The surface this nanobody covers is a mostly helical patch on a Dabb family protein from Oscillospiraceae. Two stretches of the target contribute: one mixes lysines with small and greasy side chains, and the other is largely nonpolar.

The target: MIRHIVMWKLTDEAKNSNLQGFVADLQSKFKALIGLVDGLMEIELGLTYEASDYPLVLCCKFTSKEALEGYQVHPAHLAIKDCIKKNTSARIAADYEA

The starting nanobody: QVQLVETGGGLVQPGGSLRLSCAASGFTLNILAMGWARQVPGKGLEWVSYIFADGLTYYQDSVKGRFTISRDNAKSTVYLQMNSLKPEDTAVYYCATSETSSRGGNVRRSWGQGTQVTVSS

The two are predicted to dock like this:
């Protein structure tokens, strides 16, 4: 099993607008990928409950490294990525076998 | 357990237009996304276009500018307007959804039976 963890800094505009609505819409889109992406087992998006430099967090579980690679280039994921890029200013990620 | 019914396929000349419709019905709490995939002869199944519940869309490069996906959320219906059709668009077109039966429930995919689109002179 492969764990894919991504954390983002939010732009000031994203923090000061309807942040809860933005996150809810993103979570709905990410959840839809379970039915679209082969080998995507679990996906969850959330905000840290305490202050963080990287408050937007995505946690994914894949069946294999190949499944993660397919997700990275999957058209539905790429469409979501464009929404994220508009509202974030930095990204860190970790991929590990579990 | 969503039932999907496609309509609008048929035979058309190159340069012509068709509009596909797909109505979703049955037991479901939430349709997260709807879209169209196609089976081109001699190729595997490929995504054509997809629309999320909030209106975000995707189009494969070969159909951009020619095809338009839209959604009527009140009717749980997705449409694909296909303009400037080419012989390479000949395929069986399948409607698909990503849906969940509950807010925290498992997400699943449902498929329609497919509708034939044939572009031939």
């Amino acid at each position: 099993m492969i764990r894919h963890i991504v954390m983002w800094k939010l732009t000031d505009e994203a923090k000061n607008s309807n942040l809860q609505g933005f996150v809810a819409d993103l979570q709905s889109k990410f959840k839809a990928l379970i039915g679209l992406v082969d080998g995507l087992m679990e996906i969850e998006l959330g905000l840290t409950y305490e202050a963080s430099d990287y408050p937007l967090v995505l946690c994914c579980k894949f069946t294999s490294k190949e499944a993660l690679e397919g997700y990275q280039v999957h058209p539905a994921h790429l469409a979501i990525k464009d929404c994220i890029k508009k509202n974030t200013s930095a990204r860190i990620a970790a991929d590990y076998e579990a | 357990q969503v039932q999907l019914v496609e309509t609008g396929g048929g035979l058309v000349q190159p340069g012509g237009s068709l509009r596909l419709s797909c109505a979703a019905s049955g037991f479901t709490l939430n349709i997260l996304a709807m879209g169209w995939a196609r089976q081109v002869p001699g190729k595997g199944l490929e995504w054509v276009s997809y629309i999320f519940a909030d209106g975000l869309t995707y189009y494969q490069d070969s159909v951009k500018g020619r095809f338009t996906i839209s959604r009527d959320n009140a009717k749980s219906t997705v449409y694909l307007q296909m303009n400037s059709l080419k012989p390479e668009d000949t395929a069986v077109y399948y409607c698909a959804t990503s849906e969940t039966s509950s807010r925290g429930g498992n997400v699943r995919r449902s498929w329609g039976q497919g509708t034939q689109v044939t572009v031939s002179s």

Numbering runs sequentially along each chain, with no antibody scheme. The structures are all computed, and every verdict on binding is a prediction from a modeled interface rather than a measurement. Each mutant is built on and compared with the parent sequence, meaning the best design so far.

Does the pair Y58F and S98A do anything to predicted binding? Yes, it is predicted to strengthen it. In CDR2, Tyr58 rests on the target's Pro75, while phenylalanine also reaches Leu36 and Ala76, a nonpolar patch that plausibly suits a ring without a hydroxyl. In CDR3, Ala98 gives up serine's hydrogen bond to the backbone of target Ala32 but stays against that residue, and the binder's Arg109 picks up a bond there. Either mutation could be responsible, and both enter the parent sequence.

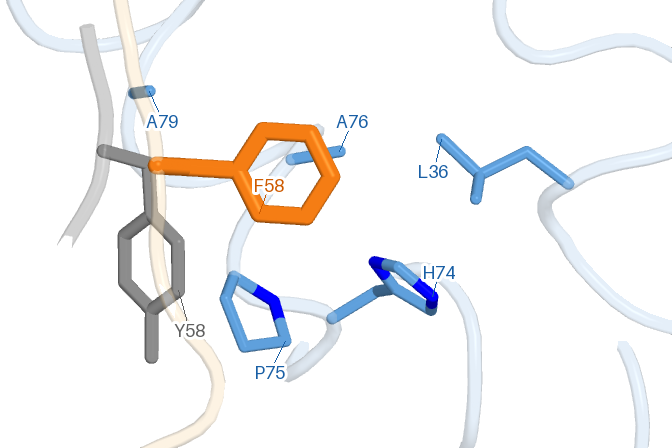
Y58F beside target Leu36, Pro75 and Ala76, with the old side chain gray, the new one orange and target residues blue. Throughout, dashed lines are the polar contacts of just the one model drawn; the text goes by what most predictions agree on, which may be fewer bonds.

True or false: the mutant with Y50S and R109F is predicted to bind less tightly than the parent sequence. True, far less tightly. Tyr50 in CDR2 had leaned on target Leu36, and Arg109 in CDR3 had hydrogen-bonded to the backbone of target Ala32 and Ile34. Phenylalanine's side chain cannot make such bonds, but the mutant has no reliable pose, so the cause stays uncertain.

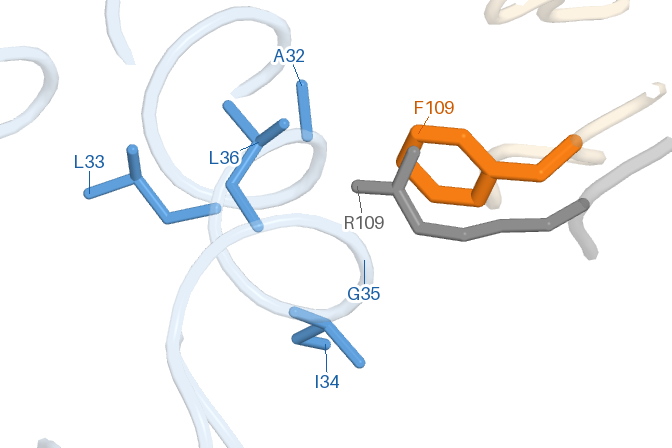
R109F and the target stretch from Ala32 to Leu36.

I'm curious whether D54I with Y59V, both in CDR2, leaves the modeled target bound more firmly. No, the prediction is much less firmly. Asp54 had formed a salt bridge with target Lys29, while Tyr59 only grazed Pro75. Losing the charge pair is the natural suspect, though no trustworthy pose emerges to support that.

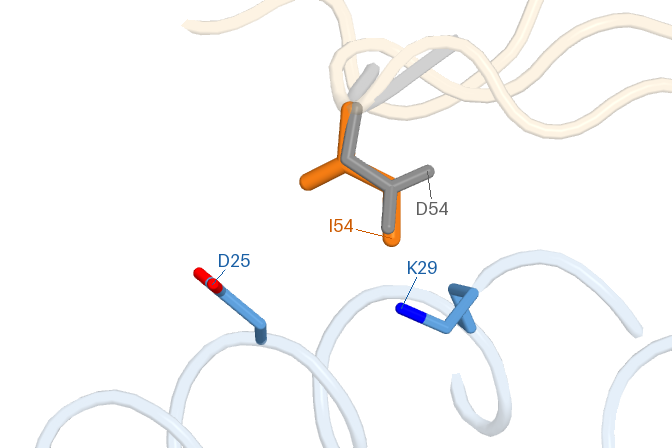
D54I near target Asp25 and Lys29, with the mutant laid onto the earlier design's pose.

Would you expect N106P to loosen the binder's hold? No, the predicted hold is about the same. Neither asparagine nor proline makes lasting contact with the target from this CDR3 position, and the loop appears to tolerate the stiffer residue. The parent sequence stays.

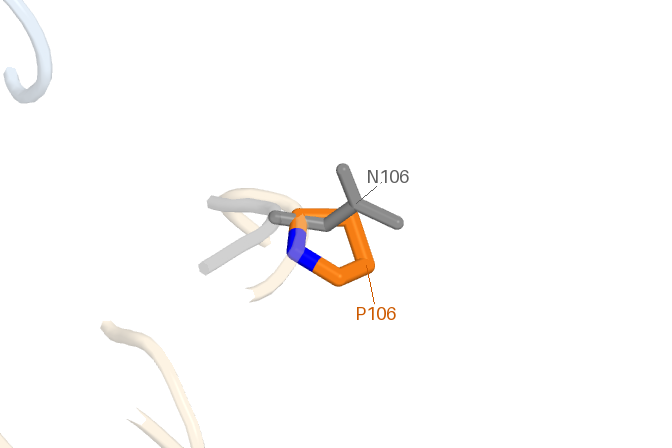
N106P, with no target residue close enough to draw.

Do F52W and T100E change predicted binding at all? Yes, the modeled binding gets stronger. In CDR2, Trp52 keeps phenylalanine's contacts with target Lys29 and Ile80, trades Ala32 for Leu33 and Ala76, and hydrogen-bonds to the Lys29 backbone. In CDR3, Thr100 had no steady partner, whereas Glu100 lies against target Lys31 and forms a salt bridge with it. Both are carried forward, with their separate shares unknown.

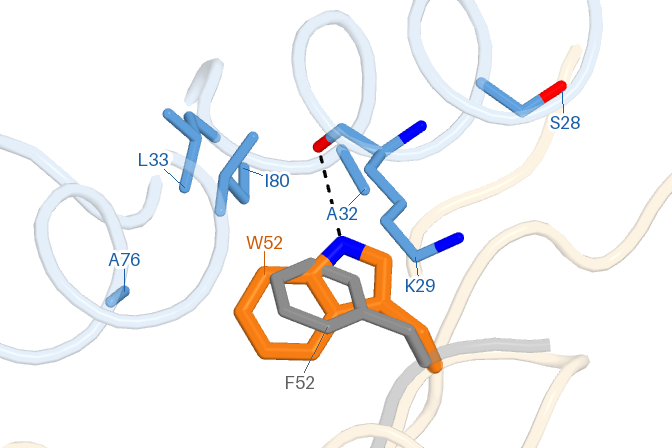
F52W among target Lys29, Ala32, Leu33, Ala76 and Ile80.

True or false: R103E with N106P is predicted to bind less tightly than this new parent sequence. False; computed binding is roughly equal. Neither CDR3 position holds the target before or after. The binder's Leu32 slips off target Ala32 and its Gly105 loses a backbone hydrogen bond to Lys31, apparently at little cost. Neither mutation is kept.

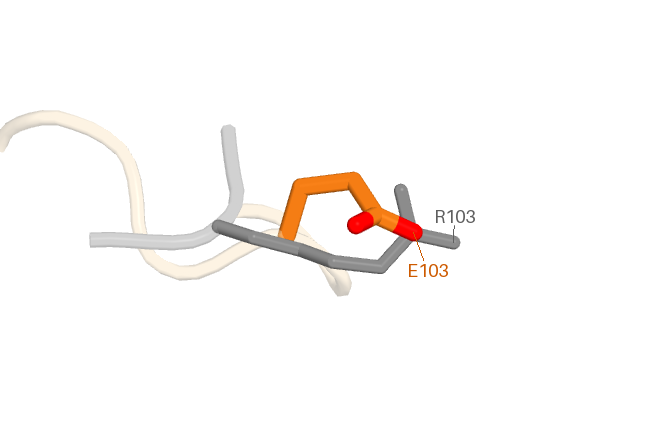
R103E in the double mutant, with no target residue within drawing range.

What about R103E alone: is the modeled target bound more firmly? No, it is predicted to be held about as firmly. The binder's Val107 loses touch with target Ile34, but position 103 has no steady partner with either charge, which probably explains why the reversal matters so little.

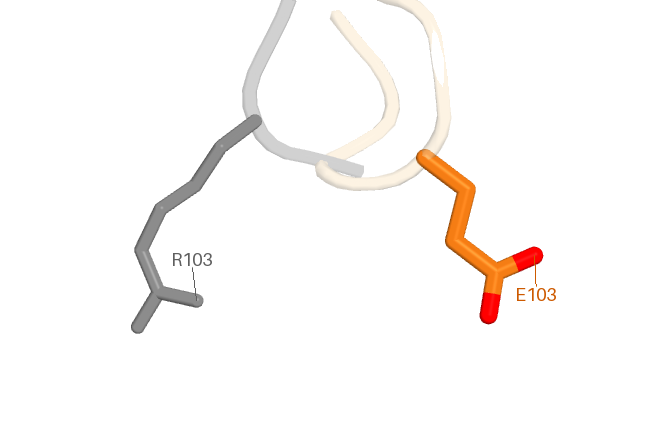
R103E with the old binder laid onto the new pose and no target residue near enough to show.

Would you expect L32V and D54H to loosen the hold? Yes, the predicted hold loosens sharply. The binder's Leu32, in CDR1, had covered target Lys31 and Ala32, and valine has a shorter reach. Histidine removes the negative charge that Asp54 offered to target Lys29. With no dependable pose, either loss could be to blame.

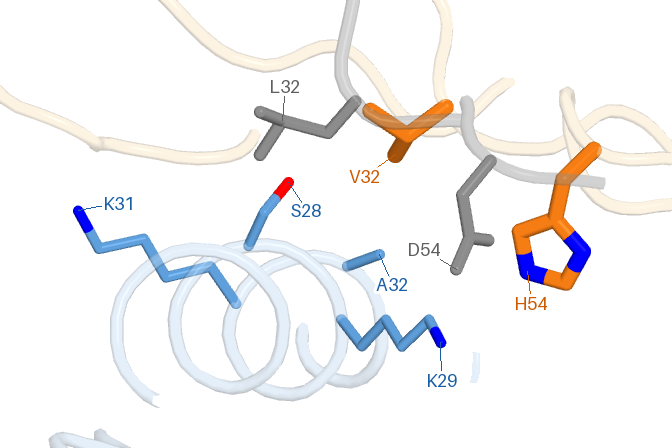
L32V and D54H beside target Ser28, Lys29, Lys31 and Ala32.

Does combining A98I with E100Q do anything to predicted binding? Not really, it comes out neutral. Ile98 extends beyond target Ala32 to Gly35 and Leu36, while uncharged Gln100 gives up the salt bridge and only brushes Lys31. Extra packing may offset the lost charge pair, or both effects may be small. The parent sequence is unchanged.

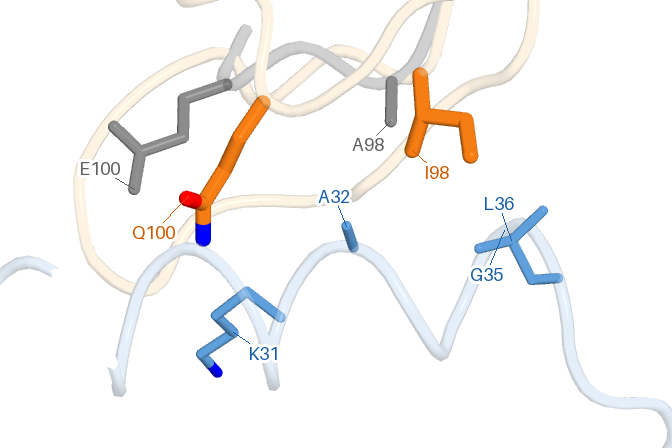
A98I and E100Q with target Lys31, Ala32, Gly35 and Leu36.

True or false: the G104F and R109N mutant is predicted to bind less tightly. False; the two are modeled as roughly equal. Position 104 in CDR3 merely skims target Lys31, with or without a ring. Asn109 loses arginine's contact with target Gly35 but keeps the hydrogen bond to the Ile34 backbone, so a smaller polar residue seems adequate in this setting. Neither is adopted.

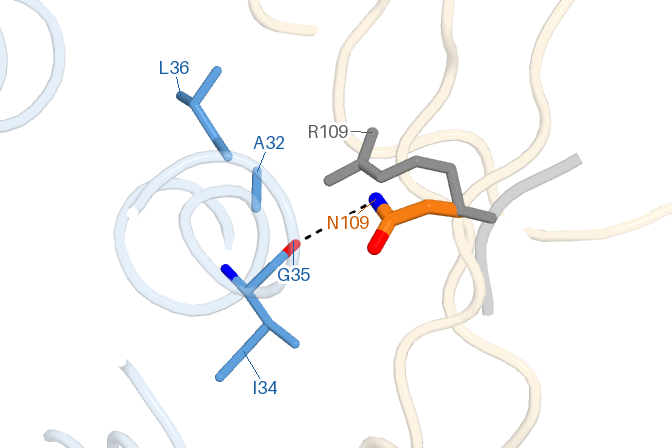
R109N beside target Ala32, Ile34, Gly35 and Leu36.

I wonder whether W52F with F58W leaves the modeled target more firmly bound. No, far less firmly, by prediction. Phe52 loses the hydrogen bond to target Lys29 but still lies among Lys29, Ala32, Leu36 and Ile80. Trp58 retains only target Pro75, where phenylalanine also met Leu36, His74 and Ala76. That suggests the larger ring fits poorly at 58, although this pair cannot isolate it.

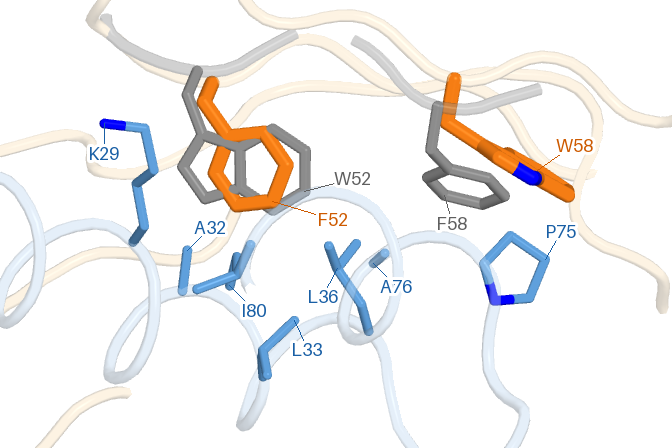
W52F and F58W with target Lys29, Ala32, Leu36, Pro75, Ala76 and Ile80.

Would you expect Y50G with N106P to loosen the hold? No, they are predicted to tighten it. Tyr50 had touched target Ala32 and Leu36 and bonded to the Ala32 backbone; glycine does none of this, and Pro106 has no steady contact either. Meanwhile the binder's framework Trp47 gains target His74, Trp52 gains Ala79, and Ala98 gains Gly35, so removing the ring may let its neighbors settle better. N106P was neutral alone in an earlier parent, making Y50G the likelier cause. Both join the parent sequence.

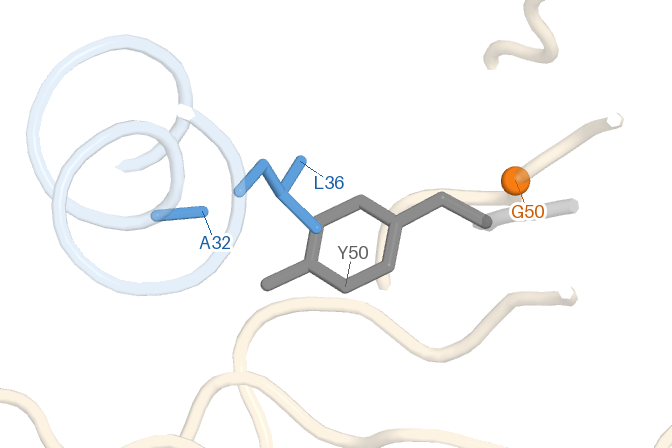
Y50G opposite target Ala32 and Leu36.

Do V107I and R109G affect predicted binding? Yes, they are computed to weaken it greatly. In the current parent, Arg109 bonds to the backbone of target Gly35 and forms a salt bridge with Asp38, and glycine keeps neither. Ile107 stays on target Lys31 but loses valine's contact with Ile34. This edge of the CDR3 interface thins at both positions, so the blame may be shared.

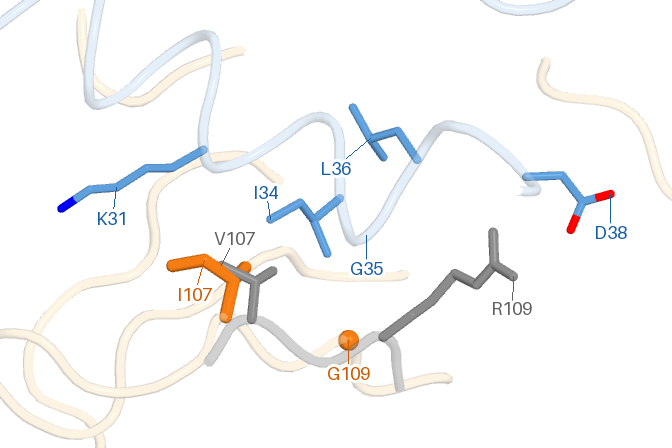
V107I and R109G near target Lys31, Ile34, Gly35 and Asp38.

True or false: F58Y with V107L is predicted to bind less tightly than the parent sequence. False; predicted binding is about level. Tyr58 keeps target Pro75 and Ala76 and adds Leu36, while Leu107 covers Lys31 and Ile34 as valine did. These conservative swaps are not kept, but they caution against crediting the first mutant's gain to the missing hydroxyl alone.

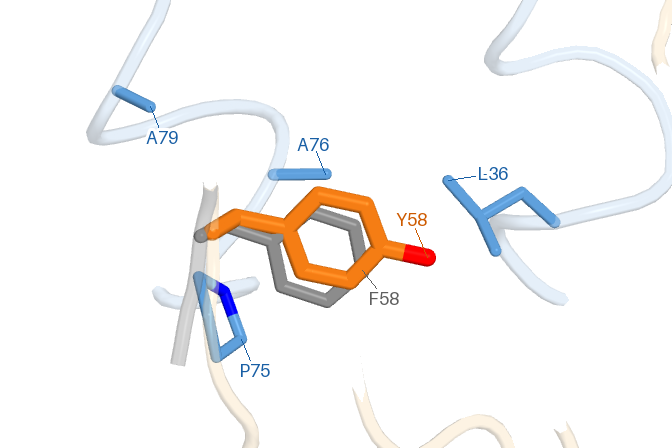
F58Y beside target Leu36, Pro75, Ala76 and Ala79.

I'd like to know whether W52F on its own leaves the modeled target bound more firmly. Yes, it is predicted to be held more firmly. Phenylalanine gives up the hydrogen bond to target Lys29 and the contact with Ala79, but gains Ala32 and Leu33 while still meeting Lys29, Ala76 and Ile80. The binder's Phe58 also regains target Leu36. With Gly50 nearby, the smaller ring seems to sit better between the helices, and it enters the parent sequence. The earlier gain from F52W with T100E may therefore have come from the glutamate, or depended on Tyr50.

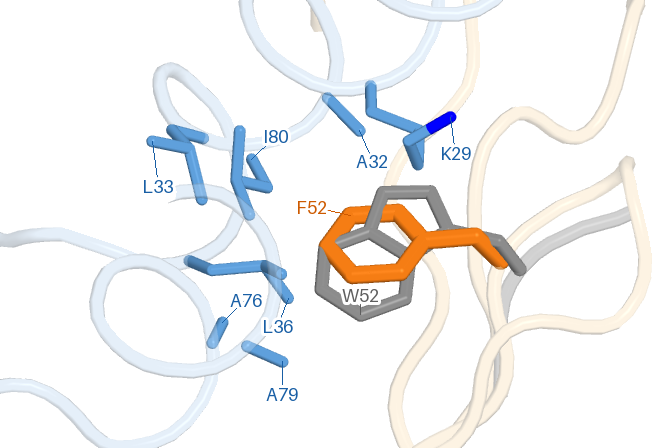
W52F among target Lys29, Ala32, Leu33, Ala76, Ala79 and Ile80.

Would you expect A98W and G104T to loosen the hold? Yes, the predicted loosening is large. Trp98 bonds to the backbone of target Ala32 and trades Gly35 for Leu36, while Thr104, like glycine, hardly reaches Lys31. Elsewhere the binder's Trp47 loses its hydrogen bond to target Leu36 and its contact with His74, and Phe52 loses Leu33. Isoleucine was tolerated at 98 in an earlier mutant, so tryptophan may simply be too bulky.

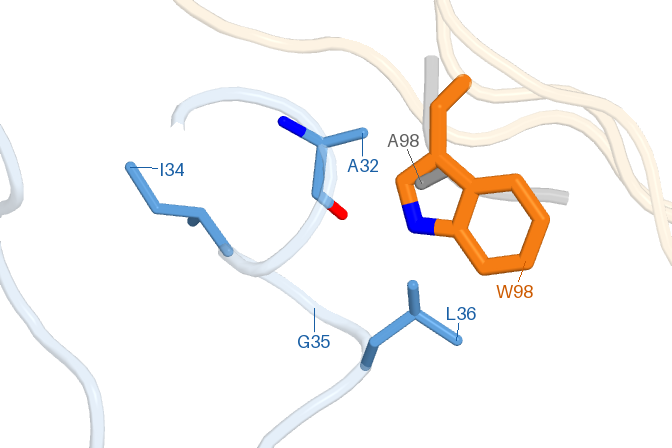
A98W against target Ala32, Ile34, Gly35 and Leu36.

Does R109Y do anything to predicted binding? Yes, the modeled binding is far weaker. Tyrosine still lies on target Gly35 and Leu36, but it exchanges arginine's hydrogen bonds to their backbone for one to Ala32, and the salt bridge with Asp38 disappears. The binder's Phe52 also loses target Leu33 and Ala76. This single mutation suggests that a ring is a poor substitute for a flexible polar side chain at the end of this helix.

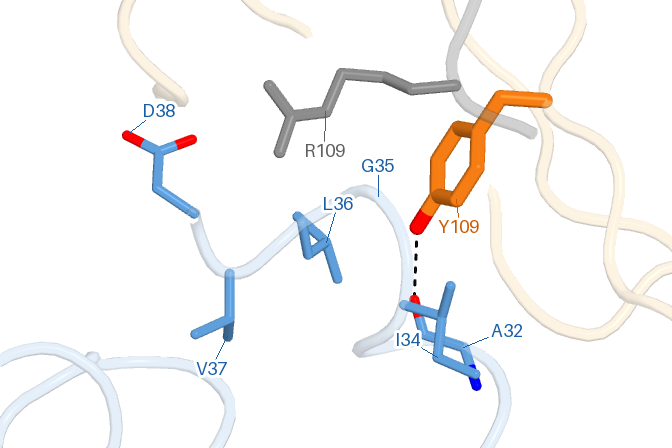
R109Y beside target Ala32, Gly35, Leu36 and Asp38.

True or false: L32V together with R109Y is predicted to bind less tightly than the parent sequence. True, much less tightly. The binder's Val32 touches target Ser28 instead of Lys31 and Ala32, and Tyr109 again lacks the bridge to Asp38. New CDR3 contacts with target Gly21, Ala24 and Ser28 suggest a shifted pose. R109Y was already costly alone, so valine's own effect is unclear.

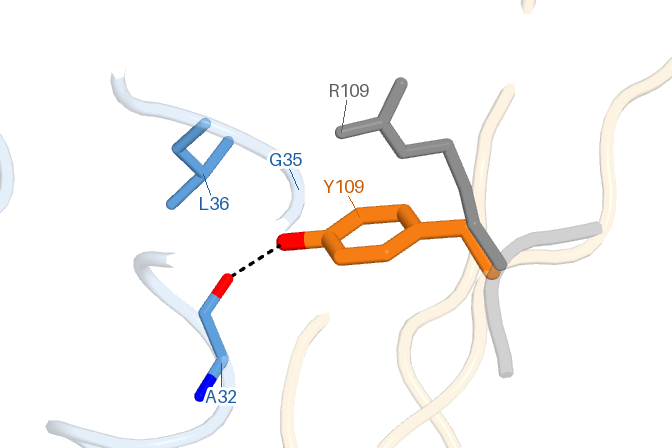
R109Y with target Ala32, Gly35 and Leu36, the old binder laid onto the new pose.

Do F58I and V107W leave the modeled target more firmly bound? No, the prediction is far less firmly. Ile58 keeps only target Ala76, losing Leu36 and Pro75. Trp107 abandons valine's place on target Lys31 and Ile34 for Ala32, Gly35 and Leu36, while the binder's Phe52 loses Leu33 and Ala76. Too little surface at 58, too much bulk at 107, or both could be responsible.

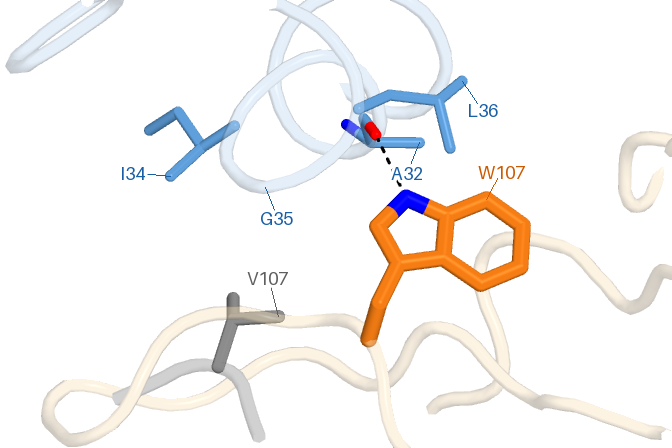
V107W near target Ala32, Ile34, Gly35 and Leu36, with the old binder laid onto the new pose.

The best design overall is the parent sequence reached with the lone W52F mutation. It differs from the start by Y50G, Y58F, S98A, T100E and N106P, with position 52 back at its original phenylalanine. Its interface is modeled with confidence, and it is predicted to bind far better than the starting nanobody.

Its sequence: QVQLVETGGGLVQPGGSLRLSCAASGFTLNILAMGWARQVPGKGLEWVSGIFADGLTFYQDSVKGRFTISRDNAKSTVYLQMNSLKPEDTAVYYCATAEESSRGGPVRRSWGQGTQVTVSS

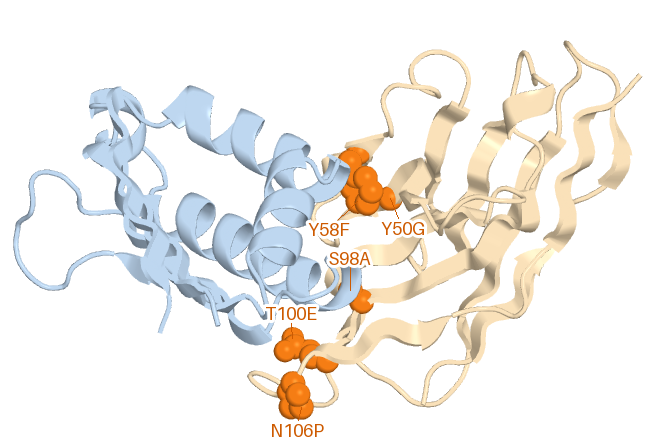
The whole final complex, with the target pale blue, the binder pale orange and side chains that differ from the start as orange spheres.

For this target, the predictions favor a nonpolar center with well-fitted side chains. The binder's Phe52 sits between the helices on target Ala32, Leu33, Ala76 and Ile80. Phenylalanine or tyrosine at 58 covers target Leu36, Pro75 and Ala76, flanked by the binder's Trp47 and Leu56. Glycine at 50 appears to give these residues room. Modest aliphatic side chains suit the rest: leucine at 32, alanine or perhaps isoleucine at 98, and valine or leucine at 107.

Around that center, the models favor complementary charges: binder Asp54 with target Lys29, Glu100 with Lys31, and Arg109 with Asp38 and the neighboring backbone. The case is clearest for Arg109, although asparagine was tolerated in an earlier parent. Asp54 was only ever replaced alongside another mutation, and Glu100 could be traded away when position 98 grew. Binder positions 103, 104 and 106 seem to offer little direct grip.

The predictions argue most directly against tyrosine at 109. On the evidence of paired mutations, they also discourage phenylalanine or glycine there, removing the acid at 54, isoleucine at 58, and tryptophan at 58, 98 or 107, where extra bulk came with lost contacts elsewhere in the interface.